Mutating a nanobody against a DUF1257 domain-containing protein

The surface covered by the nanobody is made up of a helix, neighboring β-strands and a short piece of loop, with both hydrophobic and polar side chains. It belongs to a DUF1257 domain-containing protein from a Chloroflexota bacterium, and the sequence used may be a single domain of that protein.

Target sequence: MSHFTRVRTQFRDLDRMRTALVDLGYTVEEGAVRGYQGRQEKADIVVRTDTDFDIGFRREGESVIMVGDFWGLRINRSEFLQQVTQRYAYLTVSEQAAANGWQMTTEEVQEDGSIRLVMQRWA

Starting nanobody (VHH): EVQLVESGGGLVQAGGSLRLSCVASGIGSSLFDMAWYRQPPGNERDWVATILAGVTVYADSVKGRFTVSRDNAKNTLYLQMNSLEPEDTATYYCWDNDRKIWGQGTLVTVSS

The two are predicted to dock like this:
């Protein structure tokens, strides 16, 4: 029996996801996600951990799914997704700001864990 | 098919508050990467705020006065507007950045 968990995400840009993961300090590769008892599943992005279990991201249609054998991983799935999402969002906003001539002026972590950014238009 | 419907606009005196709502309907609506824009009378549509998952971003002109939030259970995006000024008078639009669709707009008029 496979222990792979598959979670549909709302991510759409795999290159931005790769950058976000690298920024968070993860080792990112291509290939197969390793799971319990040597099981493997193909992914477009493979996140190596300090274990023999990996986390993968694979495009399925318009969606990106996260796949992994989280029974064997030493990370909290929800916290991991939150951190990746926050970095992904930061990268997305930073690209829009740069393209439109805006400068990020404030970063503040809210009590509920969300991040509040402020942008100032040049001119 | 996803549709966005704004509501909550109206007439308010300077210093007052309003809360705008944007309800998304249709298969696949998620409101993951959403924004508020506004179009003052006779002017171009201007960005106000963005929410992407747990990250919110605000234009400097509304910093500290406006708060964007989302209620996933109701599939609704909110814009809480406090300390309103006459310069905030505009038609406010909800924008879904993933699907590239606009709502119909809701008019906010701030009187002096």
């Amino acid at each position: 029996m496979s222990h792979f968990t598959r979670v549909r995400t709302q991510f759409r840009d795999l290159d931005r996801m790769r950058t976000a993961l690298v920024d968070l300090g993860y080792t990112v590769e291509e290939g197969a996600v390793r799971g319990y008892q040597g099981r493997q599943e193909k992914a477009d992005i493979v996140v190596r951990t300090d274990t023999d279990f990996d986390i993968g991201f694979r495009r399925e249609g318009e969606s990106v799914i996260m796949v992994g054998d989280f029974w064997g991983l030493r990370i909290n799935r929800s916290e991991f997704l939150q951190q990746v999402t926050q970095r992904y969002a930061y990268l997305t906003v930073s690209e829009q700001a740069a393209a439109n001539g805006w400068q990020m002026t404030t970063e503040e972590v809210q009590e509920d864990g969300s991040i509040r950014l402020v942008m100032q238009r040049w001119a | 098919e996803v549709q966005l419907v704004e509501s909550g606009g109206g007439l308010v005196q300077a210093g007052g508050s309003l809360r705008l709502s944007c309800v998304a309907s249709g298969i696949g609506s998620s409101l993951f990467d959403m924004a508020w824009y506004r179009q003052p009378p006779g002017n171009e549509r201007d960005w106000v705020a963005t929410i992407l998952a747990g990250v919110t971003v605000y234009a400097d002109s509304v910093k500290g006065r406006f708060t964007v939030s989302r209620d996933n259970a109701k599939n609704t995006l909110y814009l809480q507007m406090n300390s309103l000024e006459p310069e905030d008078t505009a038609t406010y639009y909800c924008w879904d950045n993933d699907r590239k669709i606009w709502g119909q707009g809701t008019l906010v008029t701030v009187s002096s």

All structures and effects here come from a prediction model rather than measurement, and real binding may differ. Numbering runs sequentially along each chain, without an antibody scheme. Every mutation is in the nanobody, and each variant is compared with the parent, the best design up to that point. The first parent is the starting sequence, which the model cannot place on the target with confidence.

The first variant combines F32K in CDR1 with L52I in CDR2, and predicted affinity is about unchanged. An aromatic ring becomes a flexible, positively charged chain, while leucine becomes its β-branched isomer. The docking stays uncertain, so neither mutation can be tied to a contact, and neither is kept.

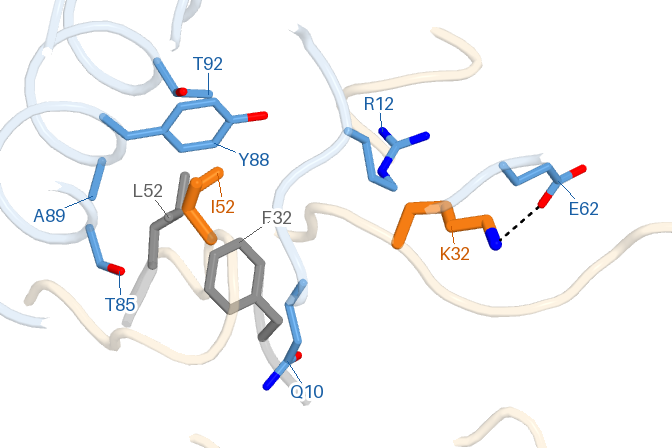
F32K and L52I near target Q10, R12, Y88 and A89, with old side chains in gray, new ones in orange and target residues in blue. In every panel, a dashed line is a polar contact in that particular model; the description keeps to bonds found in a majority of the models.

Pairing F32Y in CDR1 with Y58F in CDR2 gives a poorer predicted binder. One ring gains a hydroxyl and the other loses one. With no reliable complex before or after, the cost cannot be assigned to either, and the parent stays.

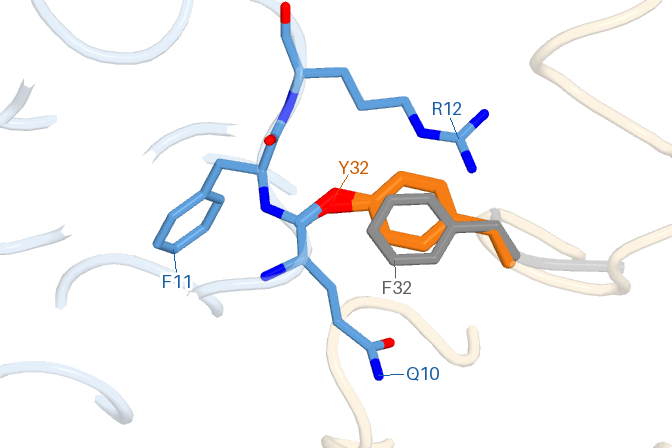
F32Y beside target Q10, F11 and R12, with the old binder laid onto the new pose.

V57H, in CDR2, is predicted to diminish binding and is dropped. Histidine is larger and more polar than valine, and either property could be unwelcome here, but the placement is too uncertain to say which.

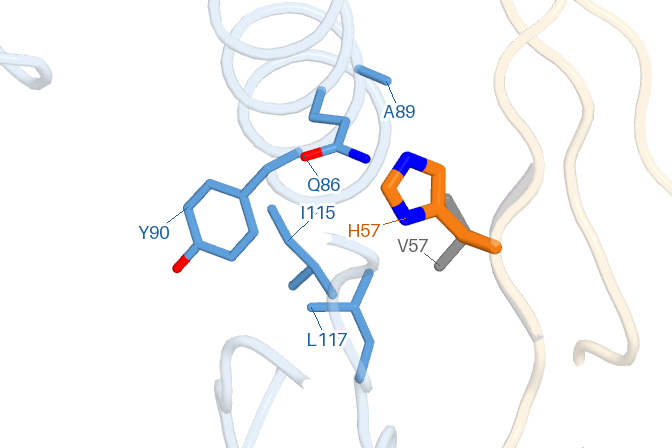
V57H with target Y90, I115 and L117, the old binder superposed on the new pose.

With L52F, the nanobody is less likely to bind, by the model. This CDR2 position remains hydrophobic but now carries a broad, rigid ring. There are no trustworthy contacts to explain the loss, and leucine stays.

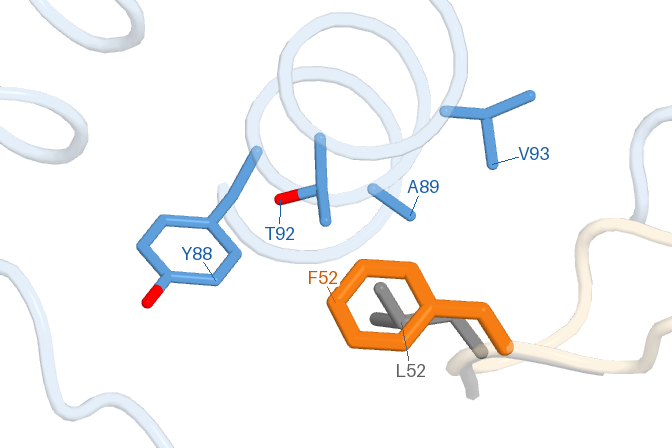
L52F and target Y88, A89, T92 and V93.

L52Y is predicted to be damaging as well. Adding a hydroxyl to the ring still leaves the docking unresolved. Since both aromatics fare worse than leucine, ring bulk may suit position 52 poorly, and the parent is unchanged.

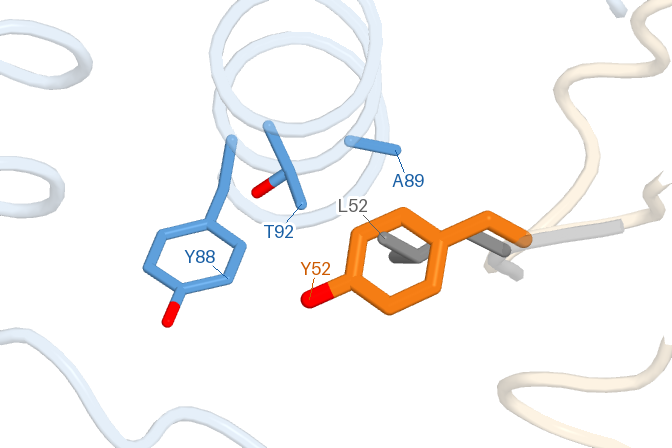
L52Y alongside target Y88, A89 and T92.

Y58L is predicted to be tolerated, with no real gain. Replacing this CDR2 ring with an aliphatic side chain is not carried forward. A neutral result in a design that has no settled position says little about what the residue could contribute once docked.

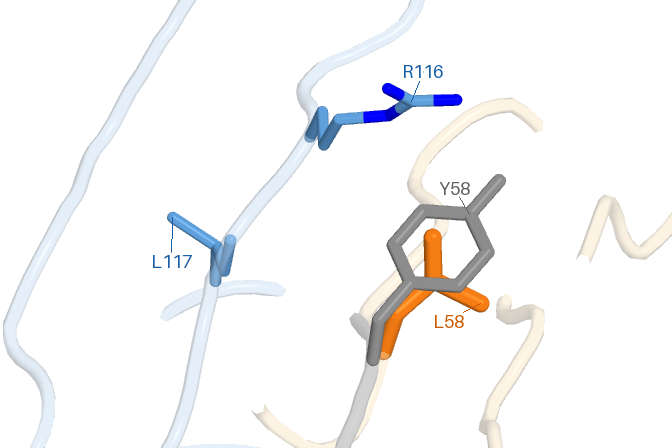
Y58L next to target R116 and L117.

When L52F is joined by V55A, also in CDR2, predicted affinity decreases. The binding geometry again remains undefined. L52F is already unfavorable alone, so the result does not show what shortening V55 does, and both are discarded.

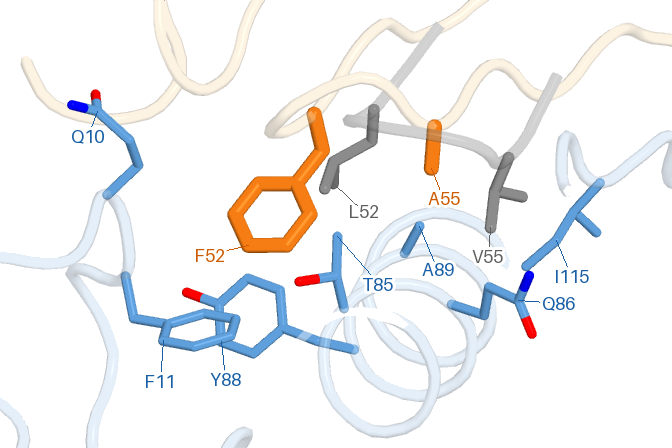
L52F and V55A among target residues including T85, Q86, Y88, A89 and I115.

D33N, in CDR1, is predicted to boost binding. The model now places the nanobody with confidence, and N33 lightly brushes T92 and Q96 on the target helix. Asparagine has nearly the shape of aspartate, but it is neutral and can donate hydrogen bonds. Such light contact hardly explains the gain by itself. One plausible reading is that a negative charge is costly to shield from water against this uncharged stretch of helix. The variant becomes the parent.

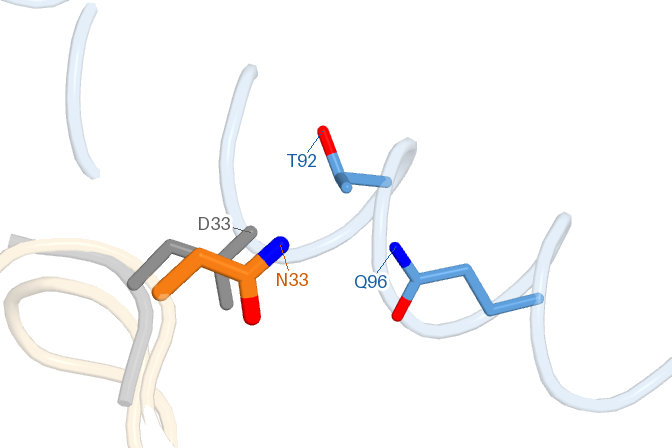
D33N facing target T92 and Q96.

V57A makes a much better predicted binder. In the parent, this CDR2 valine lies against target V93 on the helix and L117 and M119 on a strand. Alanine keeps only the L117 contact, while the nanobody's V55 now reaches V93. The smaller residue may let CDR2 settle more snugly between helix and strand, which would also fit the earlier loss with the larger histidine. A side chain that touches more of the target is not necessarily the better fit. V57A is carried forward along with D33N.

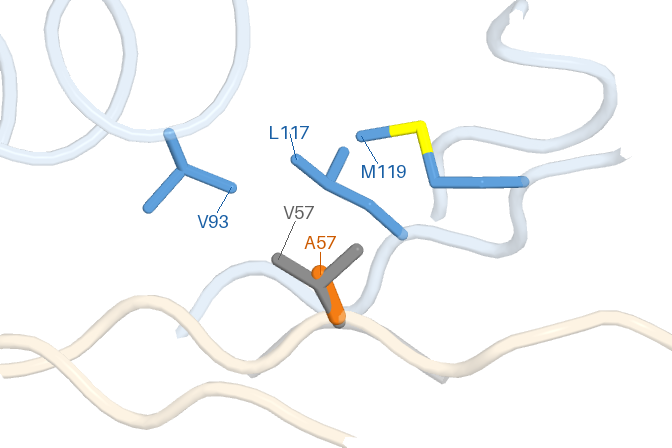
V57A with target V93, L117 and M119.

F32D leaves predicted affinity about where it is. The CDR1 phenylalanine rests against target Q10 in the loop and T85 and Y88 on the helix, whereas aspartate only grazes Q10. Elsewhere, nanobody S30 loses its hydrogen bond to Q10, N33 gains one to Q96, and T50 comes against V93. These gains may offset the losses, so the ring appears dispensable despite its contacts. The parent keeps F32.

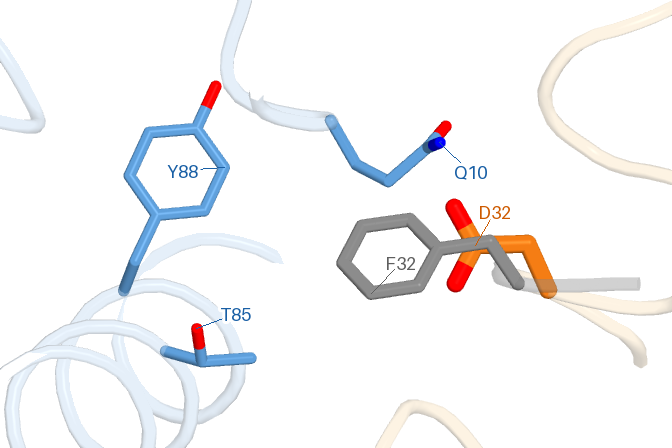
F32D near target Q10, T85 and Y88.

Together, T56I and A57V in CDR2 are predicted to be severely damaging. In the parent, the backbone of T56 hydrogen-bonds to the backbone of target I115 and L117, as paired β-strands do, and A57 touches L117. After the mutations, the model no longer finds a dependable complex. A57V reverses a large gain and is an obvious suspect, but T56I is not tested alone and may share the blame. Neither is kept.

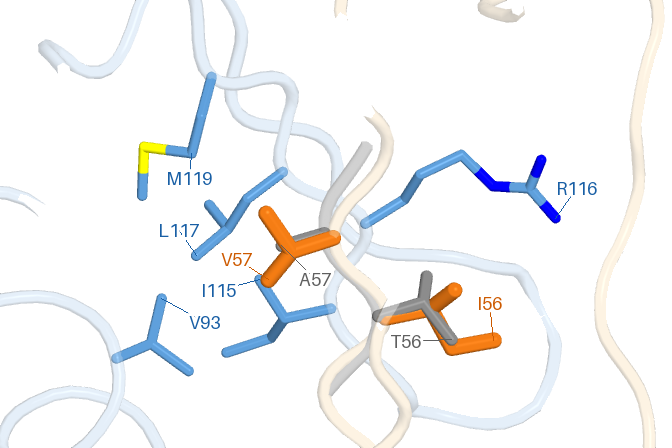
T56I and A57V with target V93, I115, R116, L117 and M119.

V55F makes the nanobody far less likely to bind, by the model. The CDR2 valine nestles among target A89, Y90 and V93 on the helix and L117 on the strand, and with phenylalanine the docking becomes uncertain again. This hydrophobic recess probably has room for a compact side chain but not for a ring. Valine stays.

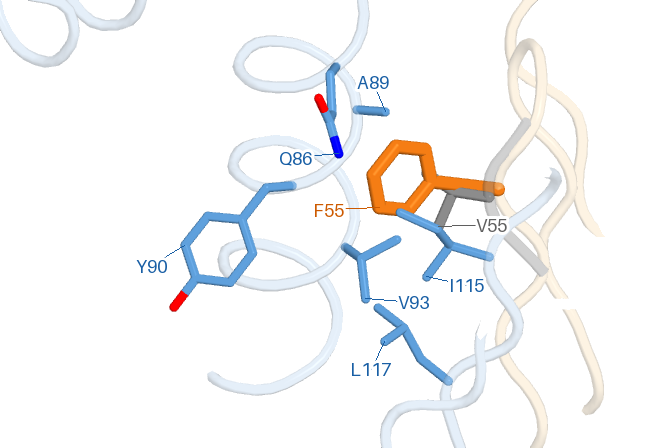
V55F among target Q86, A89, Y90, V93, I115 and L117.

S30N, in CDR1, has no appreciable effect on predicted binding. Serine hydrogen-bonds to target Q10, while asparagine merely skims it. The bond seems to be worth little, as is common where water can supply an equally good partner. The parent is retained.

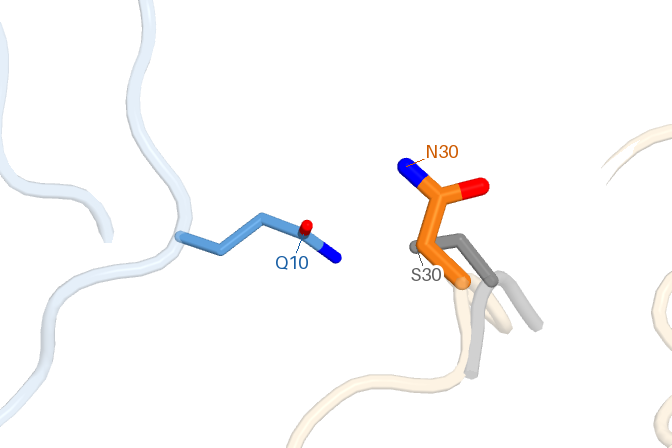
S30N beside target Q10.

Combining S30N with G54N in CDR2 is predicted to be advantageous. N30 again gives up the serine's hydrogen bond and only skims Q10. G54 offers just a backbone hydrogen bond to target I115. Asparagine preserves this, adds a hydrogen bond to Q86 on the helix, and lies against both Q86 and the strand residue S114. Nanobody N33 also gains a hydrogen bond to Q96. Because S30N alone is neutral in the same parent, G54N is the likely source of the improvement, perhaps by bridging helix and strand at a polar spot that glycine leaves empty. Both mutations enter the new parent.

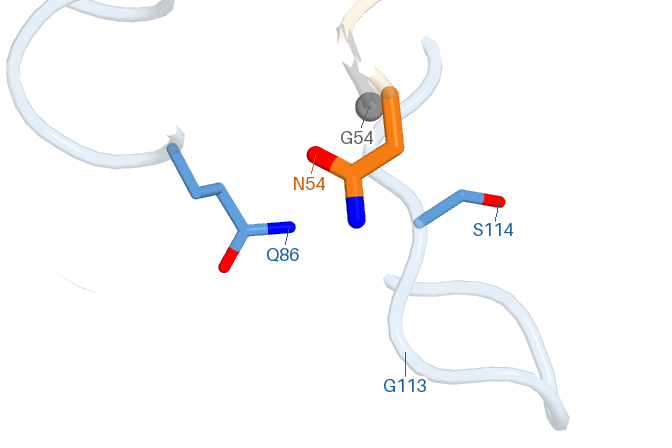
G54N with target Q86, G113 and S114.

F32D, tried in this new parent, is predicted to be tolerated but brings no benefit. The ring's contacts with target Q10, T85 and Y88 give way to faint ones with Q10 and R12. Nanobody T50 meets V93, and D98 in CDR3 forms a salt bridge with target R12. As before, new contacts elsewhere may make up for the missing ring, and the mutation is not adopted.

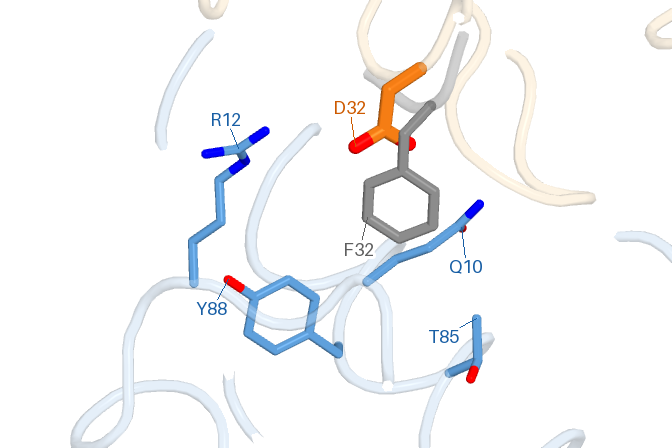
F32D with target Q10, R12, T85 and Y88.

With N30I, predicted affinity neither increases nor decreases noticeably. Isoleucine, like asparagine, makes only glancing contact with target Q10. Similar outcomes for serine, asparagine and a hydrophobic residue suggest that this CDR1 position lies at the fringe of the interface. N30 remains.

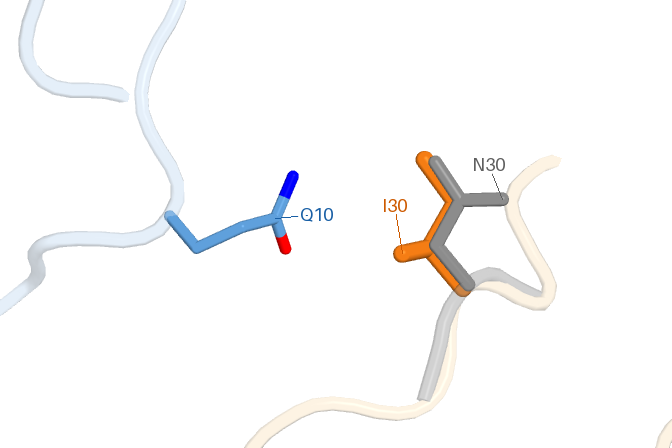
N30I next to target Q10.

N54D yields a predicted binder on a par with the parent. Aspartate reproduces the hydrogen bond to target Q86, the packing against Q86 and S114, and the backbone bond to I115. Shape and the ability to accept a hydrogen bond, which the two residues share, seem to matter more here than charge. This contrasts with position 33, where the amide is favored over the acid. The parent keeps N54.

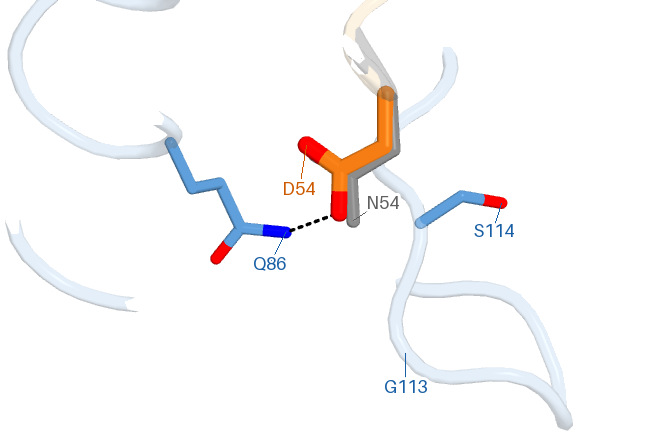
N54D alongside target Q86, G113 and S114.

A53S, in CDR2, leaves the nanobody about as likely to bind, by the model. Alanine and serine both sit just within reach of target T85 and A89 on the helix. The added hydroxyl finds no evident partner, and the mutation is not kept.

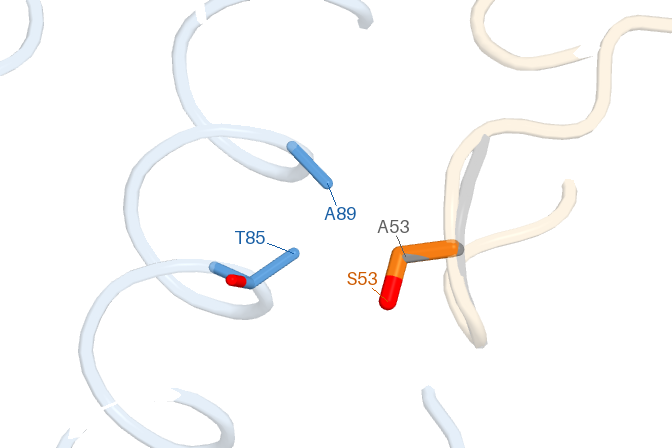
A53S near target T85 and A89.

The best design overall carries S30N, D33N, G54N and V57A. It is a far better predicted binder than the starting nanobody, and its interface is modelled with confidence.

Final nanobody: EVQLVESGGGLVQAGGSLRLSCVASGIGSNLFNMAWYRQPPGNERDWVATILANVTAYADSVKGRFTVSRDNAKNTLYLQMNSLEPEDTATYYCWDNDRKIWGQGTLVTVSS

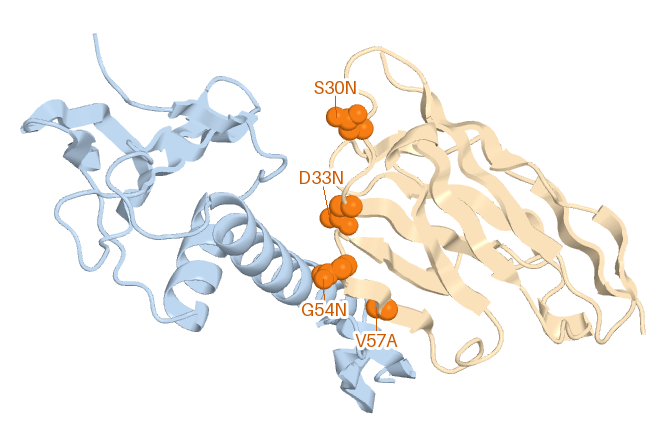
The whole final complex, with the target in pale blue, the nanobody in pale orange and side chains that differ from the start as orange spheres.

For this target, the predictions favor a binder that pairs its backbone with the exposed strand and fits compact side chains between that strand and the helix. CDR2 and the framework just after it carry the interface: N54, T56, Y58 and D60 make backbone hydrogen bonds along target I115, L117 and M119. Position 55 suits valine, which meets A89, Y90, V93, I115 and L117. Position 57 does best as alanine, against L117 and M119, and position 52 suits an aliphatic residue such as leucine, against A89, T92 and V93. Among the polar contacts, the model favors asparagine or aspartate at 54 to bond with Q86, and neutral asparagine at 33 to bond with Q96.

Around this core, nanobody W47 rests on target W102 and M119, D46 forms a salt bridge with R121, and CDR3 touches Q96 and R12, with R99 close to the like charge of R12. None of these nanobody positions is mutated, so their importance is untested. Positions 30, 32 and 53 accept some substitutions without predicted gain. The choices to avoid are aspartate at 33, anything as large as valine at 57, phenylalanine at 55 and, on the weaker evidence of uncertain complexes, aromatic rings at 52.